# Side-chain replacements in a minibinder for holo-[acyl-carrier-protein] synthase

The target is holo-[acyl-carrier-protein] synthase from Actinomycetes.

Target sequence: MTVVGIGVDLVHVPSFADQLEQPGTTFATAFLPGERSDVRSRPSDSARHFAVRWAAKEAVVKAWSASLHGEPPVMDEQVHHLIEVVADAWGRPRIRLHGEVAKHLDGHALEVSLSHDGDYAIAYVVLSR

Starting binder sequence: SSEDEARELFELAVREFEESFERLEDLVEEIKDVEEAERLVRLFESAFNDFMDRILRLVRRSNDAAVEEFLALRRRYQGLFDRLWREIRERS

Modelled complex:
């Protein structure tokens, strides 16, 4: 496996929560039913759990963009809904890709780390092939 | 070659962490509550160290030459974090 991209994203949770509540927001459309169900099962921390998943999606986009160095961008459309954060049986996060993103990154692997403290969430991603 | 791959990976990591650390510095300057600033730096530093541990494991499996460069990068950032911690503590 060769690392071809790295992405890091830092999210201010209260600002993200405000944006998520705006009518017509694209942020709400970024989350798949499974993600919304997972977050809603923890209502006291819902904004934080959404924010950390957003950070993960952004980190994937950054890592993918970095892996395309010297190639035309494929970033004309929003892809956040094609990047799903799922937890394994032990609660460890991983990335599941869908649609065009899954096709473009076929044969690649993603490692993700998520954490939060106070008003901030951070995610980082390693993209390998 | 494995040396070219290591250099490309190093350049990627340098670019990503420089951008992220600059954002961290800006946020720390904006945050008036010293305890909030400390929590942010602790969060970022912990995530950075965990991320570096993961990269080093991957690199050791495939590219020994890159290991030393990533160890040097980690040491550089330890120095940057130490400086940022000093600046925050001097506010109180």
């Amino acid at each position: 496996m060769t690392v071809v991209g790295i992405g890091v994203d830092l999210v201010h949770v209260p600002s993200f929560a405000d944006q998520l509540e705006q009518p017509g927001t694209t942020f709400a459309t970024a989350f798949l039913p499974g993600e919304r169900s997972d977050v809603r099962s923890r209502p006291s921390d819902s904004a934080r759990h959404f924010a950390v998943r957003w950070a993960a999606k952004e980190a994937v986009v950054k890592a993918w963009s970095a892996s395309l160095h010297g190639e035309p961008p494929v970033m004309d459309e929003q892809v956040h809904h094609l990047i799903e954060v799922v937890a394994d049986a032990w609660g460890r996060p991983r990335i599941r890709l869908h649609g065009e993103v899954a096709k473009h990154l076929d044969g690649h692997a993603l490692e993700v780390s998520l954490s939060h403290d106070g008003d901030y969430a951070i995610a980082y991603v390693v993209l390998s092939r | 070659s494995s040396e070219d791959e290591a250099r490309e990976l190093f350049e990627l990591a340098v670019r990503e962490f420089e951008e992220s650390f600059e954002r961290l510095e800006d946020l720390v300057e904006e945050i008036k509550d010293v305890e909030e600033a400390e929590r942010l730096v602790r969060l970022f530093e912990s995530a950075f160290n965990d991320f570096m541990d993961r990269i080093l494991r991957l690199v050791r499996r495939s590219n020994d030459a890159a290991v030393e460069e990533f160890l040097a990068l980690r040491r550089r950032y330890q120095g940057l974090f130490d400086r940022l911690w000093r600046e925050i503590r001097e506010r109180s």

All structures and outcomes here come from computational prediction, and none is measured.

## Trial 1: F17K and D50I

Together, F17K and D50I are expected to hurt relative to the starting design, our first reference. In that design, F17 on the binder's first helix rests against target V8, while D50 on the second helix hydrogen-bonds to target S113 and lies against Y124. The variant cannot be placed reliably. Putting a charge beside valine and removing a hydrogen-bonding group are both plausible costs.

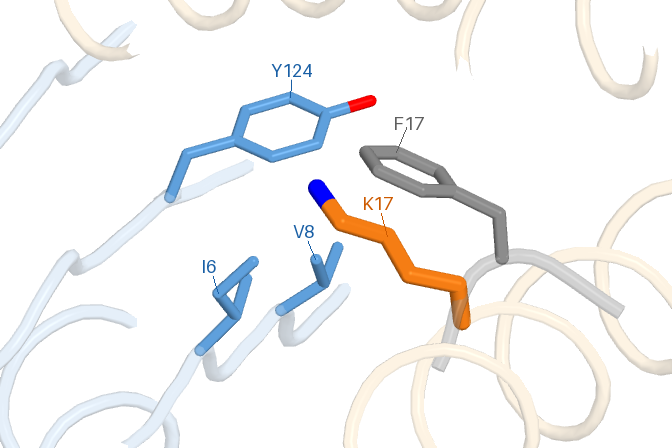
F17K near target I6, V8 and Y124, with the old side chain gray, the new one orange and target residues blue. Only one of the repeated predictions is pictured each time, with dashes for its possible hydrogen bonds; the description keeps to bonds found in a majority of the models.

## Trial 2: E16R and L40E

E16R with L40E is also expected to hurt, and the binder's position becomes uncertain. In the reference, first-helix E16 runs along target I6 and G7, and second-helix L40 covers target L10 and Y120. Glutamate is probably a poor match for that nonpolar patch, though the charge reversal at 16 could matter too.

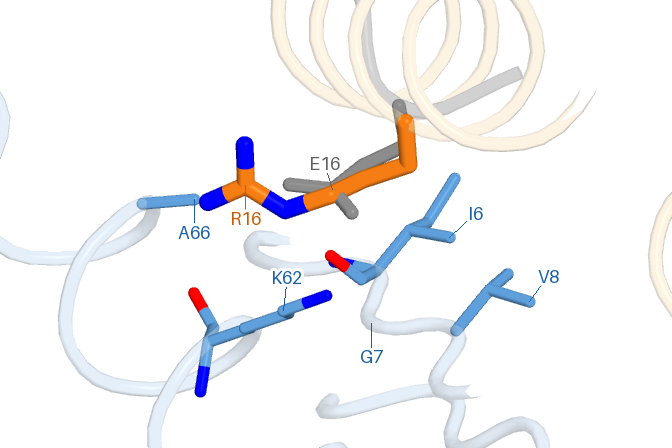
E16R, with the variant laid onto the earlier design's pose, near target I6, G7, V8, K62 and A66.

## Trial 3: R54V and S62T

R54V and S62T, both on the second helix, should make little difference. R54 forms a salt bridge with target E111 and a hydrogen bond to Y124, whereas valine only grazes them. Binder R57 now pairs with E111, which may compensate. T62 brushes target M1, where serine has no consistent partner. The reference stays.

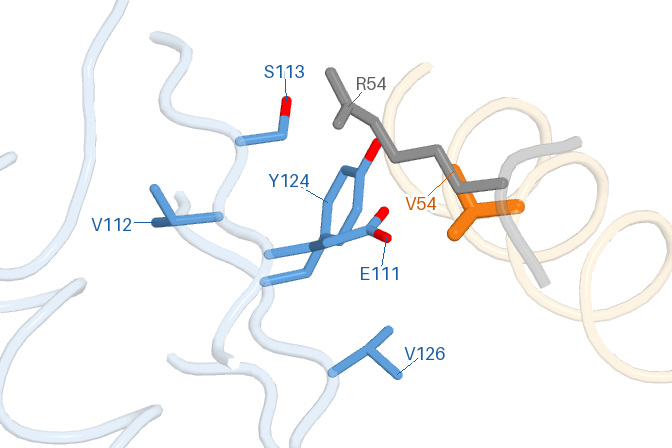
R54V near target E111, V112, S113, Y124 and V126.

## Trial 4: R39Y

R39Y alone is expected to hurt. This second-helix arginine only skims target D117 and G118, yet with tyrosine no dependable complex emerges. So light a contact hardly explains the result, although a bulky ring may sit badly beside this acidic turn.

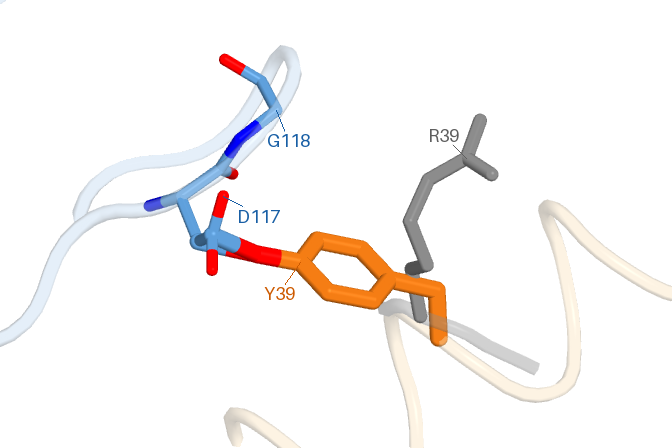
R39Y beside target D117 and G118.

## Trial 5: L58T

With L58T, the prediction is essentially unchanged. On the second helix, threonine settles against target V3, which leucine scarcely reaches, while binder L9 loses target I6. The position seems to tolerate a smaller, more polar residue, but the replacement is not kept.

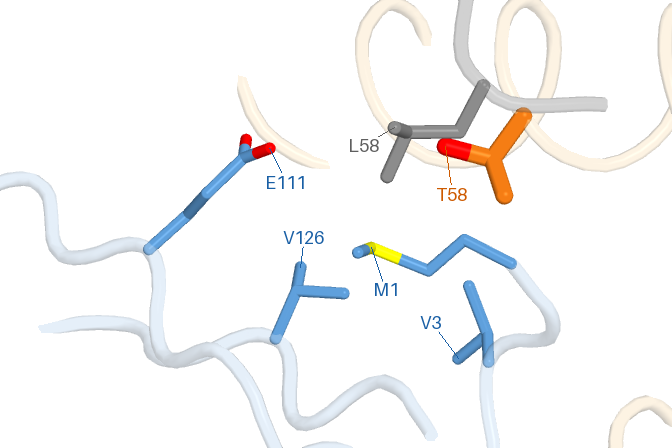
L58T near target M1, V3, E111 and V126.

## Trial 6: A6G

A6G is expected to help, and it becomes the new reference. Neither alanine nor glycine at this first-helix position makes a lasting contact with the target. Elsewhere, binder I55 gains target V3 and binder E5 leaves target T2. Glycine usually loosens a helix and might let this end resettle, but the contacts offer no direct explanation.

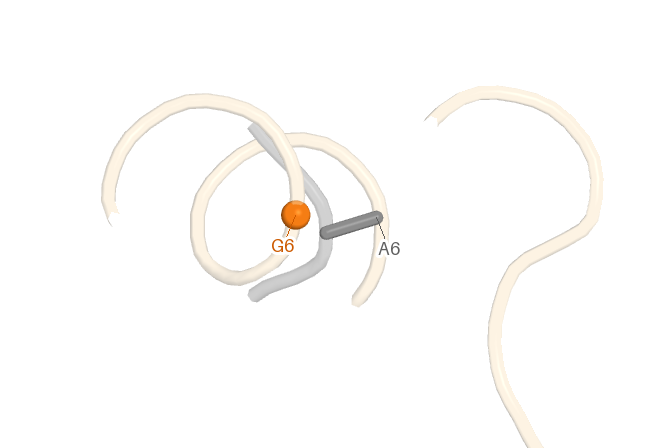
A6G, with no target residue close enough to be drawn.

## Trial 7: F51G

F51G is expected to hurt. From the second helix, F51 spans target I6, Y124 and V126, a hydrophobic patch on the strands. With glycine there is no trustworthy placement of the binder. Losing the ring presumably leaves the patch uncovered, and glycine may also weaken the helix.

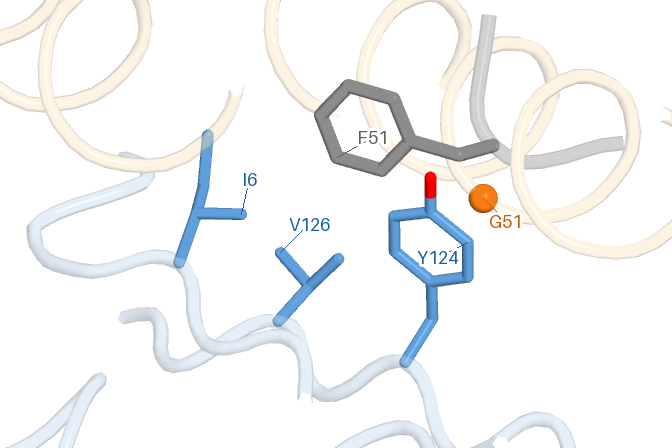
F51G beside target I6, Y124 and V126.

## Trial 8: L9I and S20T

The first-helix pair L9I and S20T is expected to help greatly, and both enter the reference. L9 touches target V3 and I6; isoleucine keeps V3, while binder L12 shifts from target A66 to I6. T20 sits against target V8, which serine only brushes. Threonine's extra methyl group plausibly improves that nonpolar fit, but the gain cannot be assigned to either replacement alone.

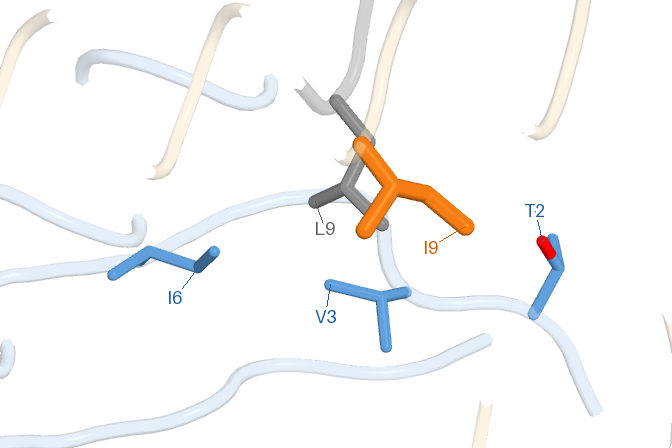
L9I near target T2, V3 and I6.

## Trial 9: F17W and F51G

Combining F17W with F51G is expected to hurt badly, so neither is kept. Tryptophan retains phenylalanine's contact with target V8 and also reaches Y124, making a hydrogen bond to it. G51, however, gives up target I6 and V126 and hardly meets Y124. Binder I55 and F70 now reach I6, evidently without making up the loss. Since F51G is unfavorable alone, it is the likelier cause.

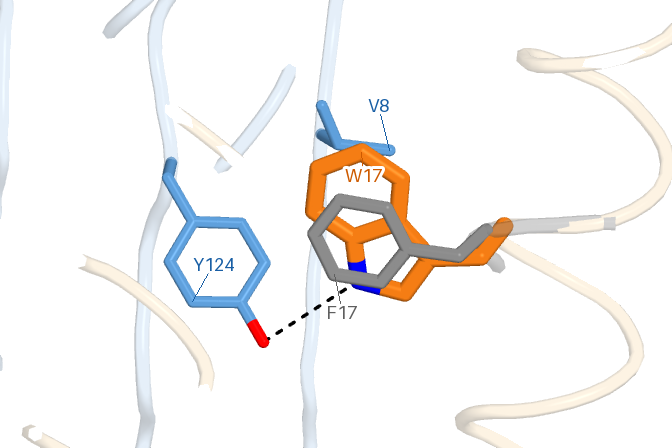
F17W beside target V8 and Y124.

## Trial 10: F17W and R54V

Paired with R54V, F17W is expected to help, and both are carried forward. The larger ring again extends from target V8 to Y124, this time with F51 in place. V54 still touches target E111 but loses arginine's salt bridge and its contacts with Y124. Binder R57 takes over the salt bridge, and D50 exchanges its hydrogen bond to Y124 for one involving backbone. Broader aromatic coverage is an attractive explanation, given the neutral result with R54V in trial 3, but neither replacement is tested alone.

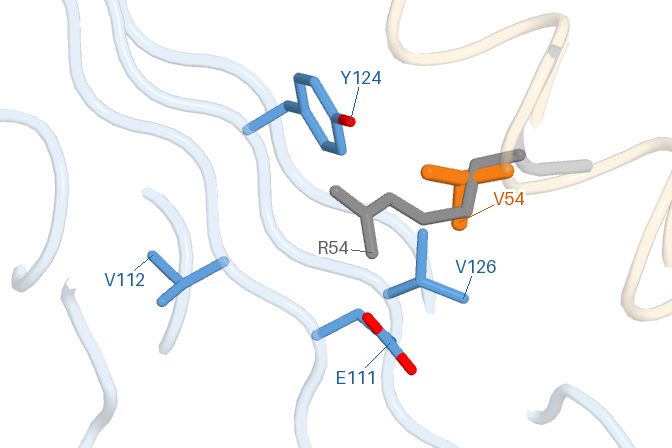
R54V near target E111, V112, Y124 and V126.

## Trial 11: W17L and R42E

W17L with R42E is expected to hurt substantially. Leucine loses tryptophan's reach to target Y124 and scarcely meets V8, suggesting that hydrophobicity is not enough without size. On the second helix, R42 lies just within reach of target D117, while glutamate finds no stable partner. Binder R39 also loses D117, so added negative charge near the acidic turn may contribute.

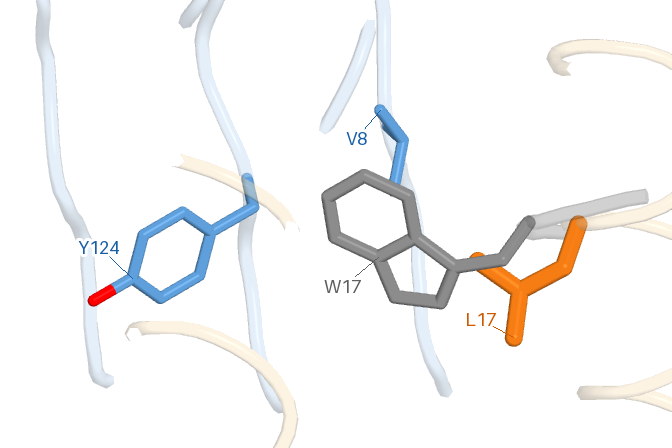
W17L beside target V8 and Y124.

## Trial 12: I9Y and F51L

I9Y and F51L together are expected to hurt a great deal. Where isoleucine meets target V3, tyrosine lies against V4 and hydrogen-bonds to R129. L51 keeps target I6 and Y124 but misses V126. Binder W17 loses Y124, and the backbone hydrogen bonds from binder E16 to target V8 and from D50 to Y124 disappear. Extra bulk at 9, less at 51, or both may unseat the helices.

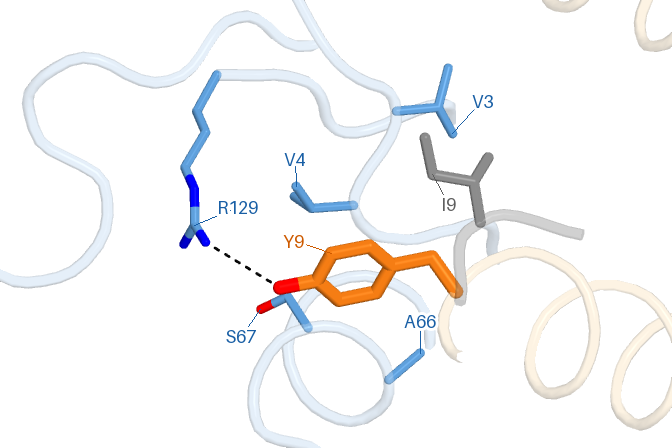
I9Y, with the old binder laid onto the new pose, near target V3, V4, A66, S67 and R129.

## Trial 13: L27R and F51V

L27R plus F51V is likewise expected to hurt severely. On the first helix, R27 preserves leucine's contact with target Y120 and adds a hydrogen bond. V51 retains only Y124 from phenylalanine's patch, and binder R23 ends up near the similarly charged target K62. Every variant with a smaller residue at 51 fares worse, which points to valine as the main problem.

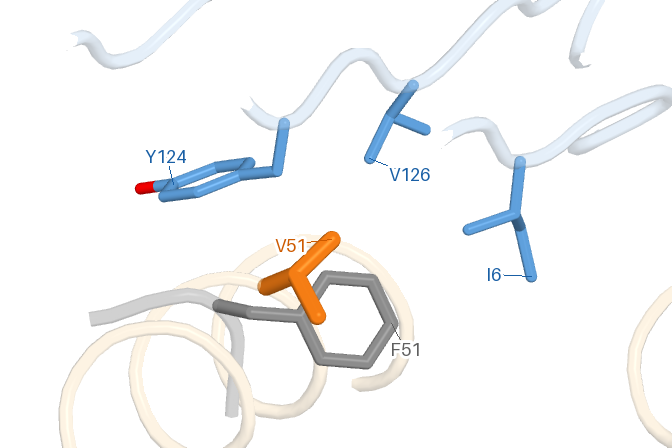
F51V beside target I6, Y124 and V126.

## Trial 14: I9P

I9P is expected neither to help nor to hurt, and isoleucine stays. Proline keeps the contact with target V3. It usually disrupts helices, but may be tolerated this near the start of the chain, where a compact nonpolar side chain seems sufficient.

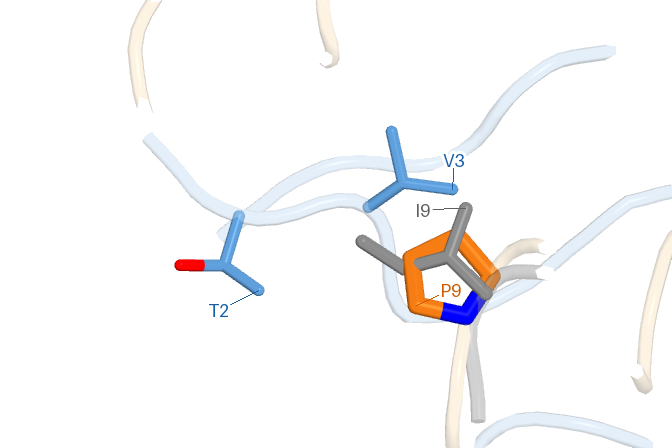
I9P near target T2 and V3.

## Trial 15: E16F and R39S

Together, E16F and R39S are expected to hurt considerably. Phenylalanine covers target I6, G7 and V8 but cannot make glutamate's hydrogen bond to the V8 backbone. Meanwhile, binder W17 and T20 both lose V8, and W17 loses Y124, as though the new ring crowds them out. S39 keeps arginine's contact with target D117 and adds a hydrogen bond, but removes a positive charge, so it may share responsibility.

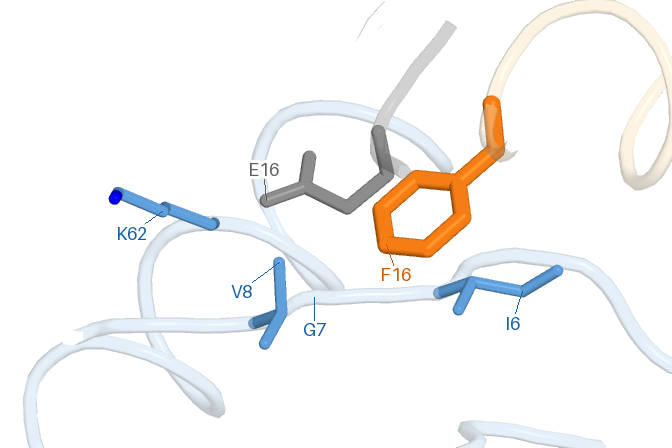
E16F near target I6, G7, V8 and K62.

## Trial 16: L27Y

L27Y leaves the outlook about the same and is not adopted. Leucine touches target Y120, and tyrosine extends to L10 and H12 as well. Binder L40 loses L10, however, so the ring may largely redistribute coverage that is already there.

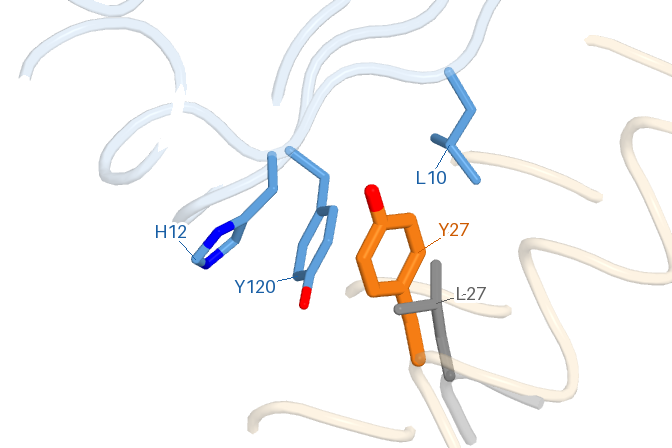
L27Y beside target L10, H12 and Y120.

## Trial 17: L27K and L43Q

L27K with L43Q is expected to hurt markedly. Lysine keeps leucine's contact with target Y120. On the second helix, L43 nestles among target S115, H116, D117, Y120, A121 and I122. Glutamine hydrogen-bonds to S115 and to the backbone of S115 and Y120, but fills less of the site, and binder L40 loses target L10. The new bonds probably fail to repay the lost nonpolar fit, although a cost from lysine cannot be excluded.

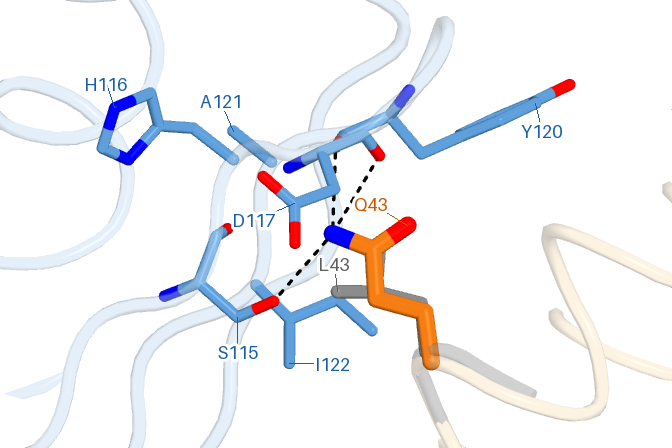
L43Q among target S115, H116, D117, Y120, A121 and I122.

## Trial 18: R39K and F44A

For R39K and F44A, little change is expected, and the reference stands. Lysine preserves both the positive charge and the contact with target D117. On the second helix, A44 only grazes target I122, which phenylalanine rests against, and binder W17 loses target Y124. Binder L43 and A47 also cover I122 in the reference, perhaps making this ring dispensable.

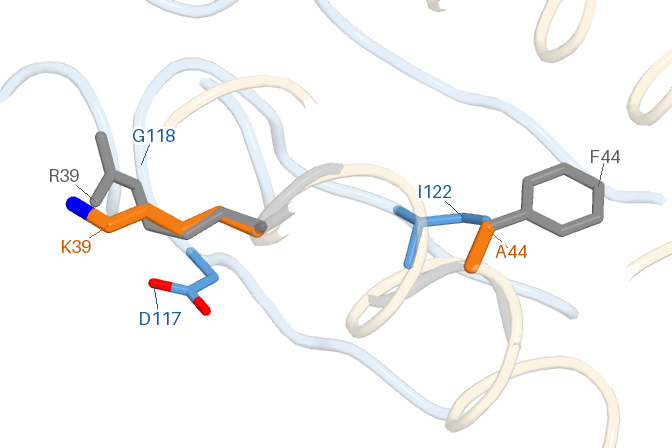
R39K and F44A near target D117, G118 and I122.

## The final design

The best design is the one from trial 10, carrying A6G, L9I, F17W, S20T and R54V. Its interface is modelled with confidence, and it is predicted to bind far better than the starting design.

Final binder sequence: SSEDEGREIFELAVREWEETFERLEDLVEEIKDVEEAERLVRLFESAFNDFMDVILRLVRRSNDAAVEEFLALRRRYQGLFDRLWREIRERS

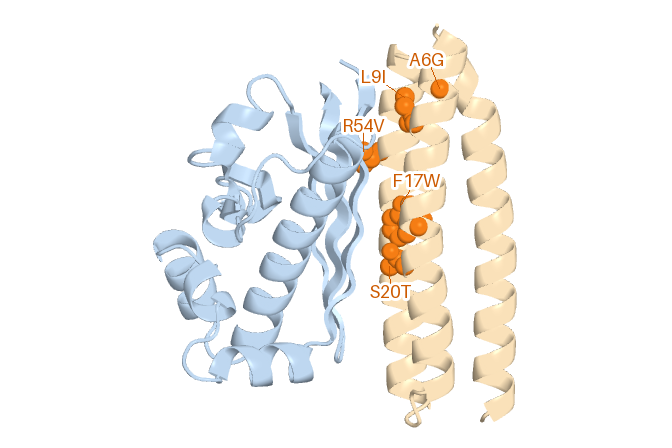
The whole final complex, with the target pale blue, the binder pale orange and the side chains that differ from the start as orange spheres.

## What this target wants from a binder

The predictions favor two helices covering the largely hydrophobic face of the target's strands. The clearest preference is for phenylalanine at binder position 51, across target I6, Y124 and V126. Paired replacements further suggest a large aromatic at 17 over target V8 and Y124, threonine at 20 beside V8, a compact nonpolar residue at 9 against V3, and leucines at 40 and 43 around L10, Y120 and I122. Glycine at 6 is favored for reasons that remain unclear.

Polar contacts border this core. Binder E16 and R23 hydrogen-bond to the target backbone at V8 and L10, arginine or lysine at 39 suits target D117, and R57 pairs with target E111. Binder positions 44, 54 and 58 appear to accept smaller residues, and 27 accepts tyrosine.

The predictions argue against shrinking 51 or placing tyrosine at 39. Less directly, they discourage lysine or leucine at 17, bulky rings at 9 or 16, polar residues at 40 or 43, and extra negative charge near target D117. A new hydrogen bond does not appear to compensate for lost hydrophobic coverage on this surface.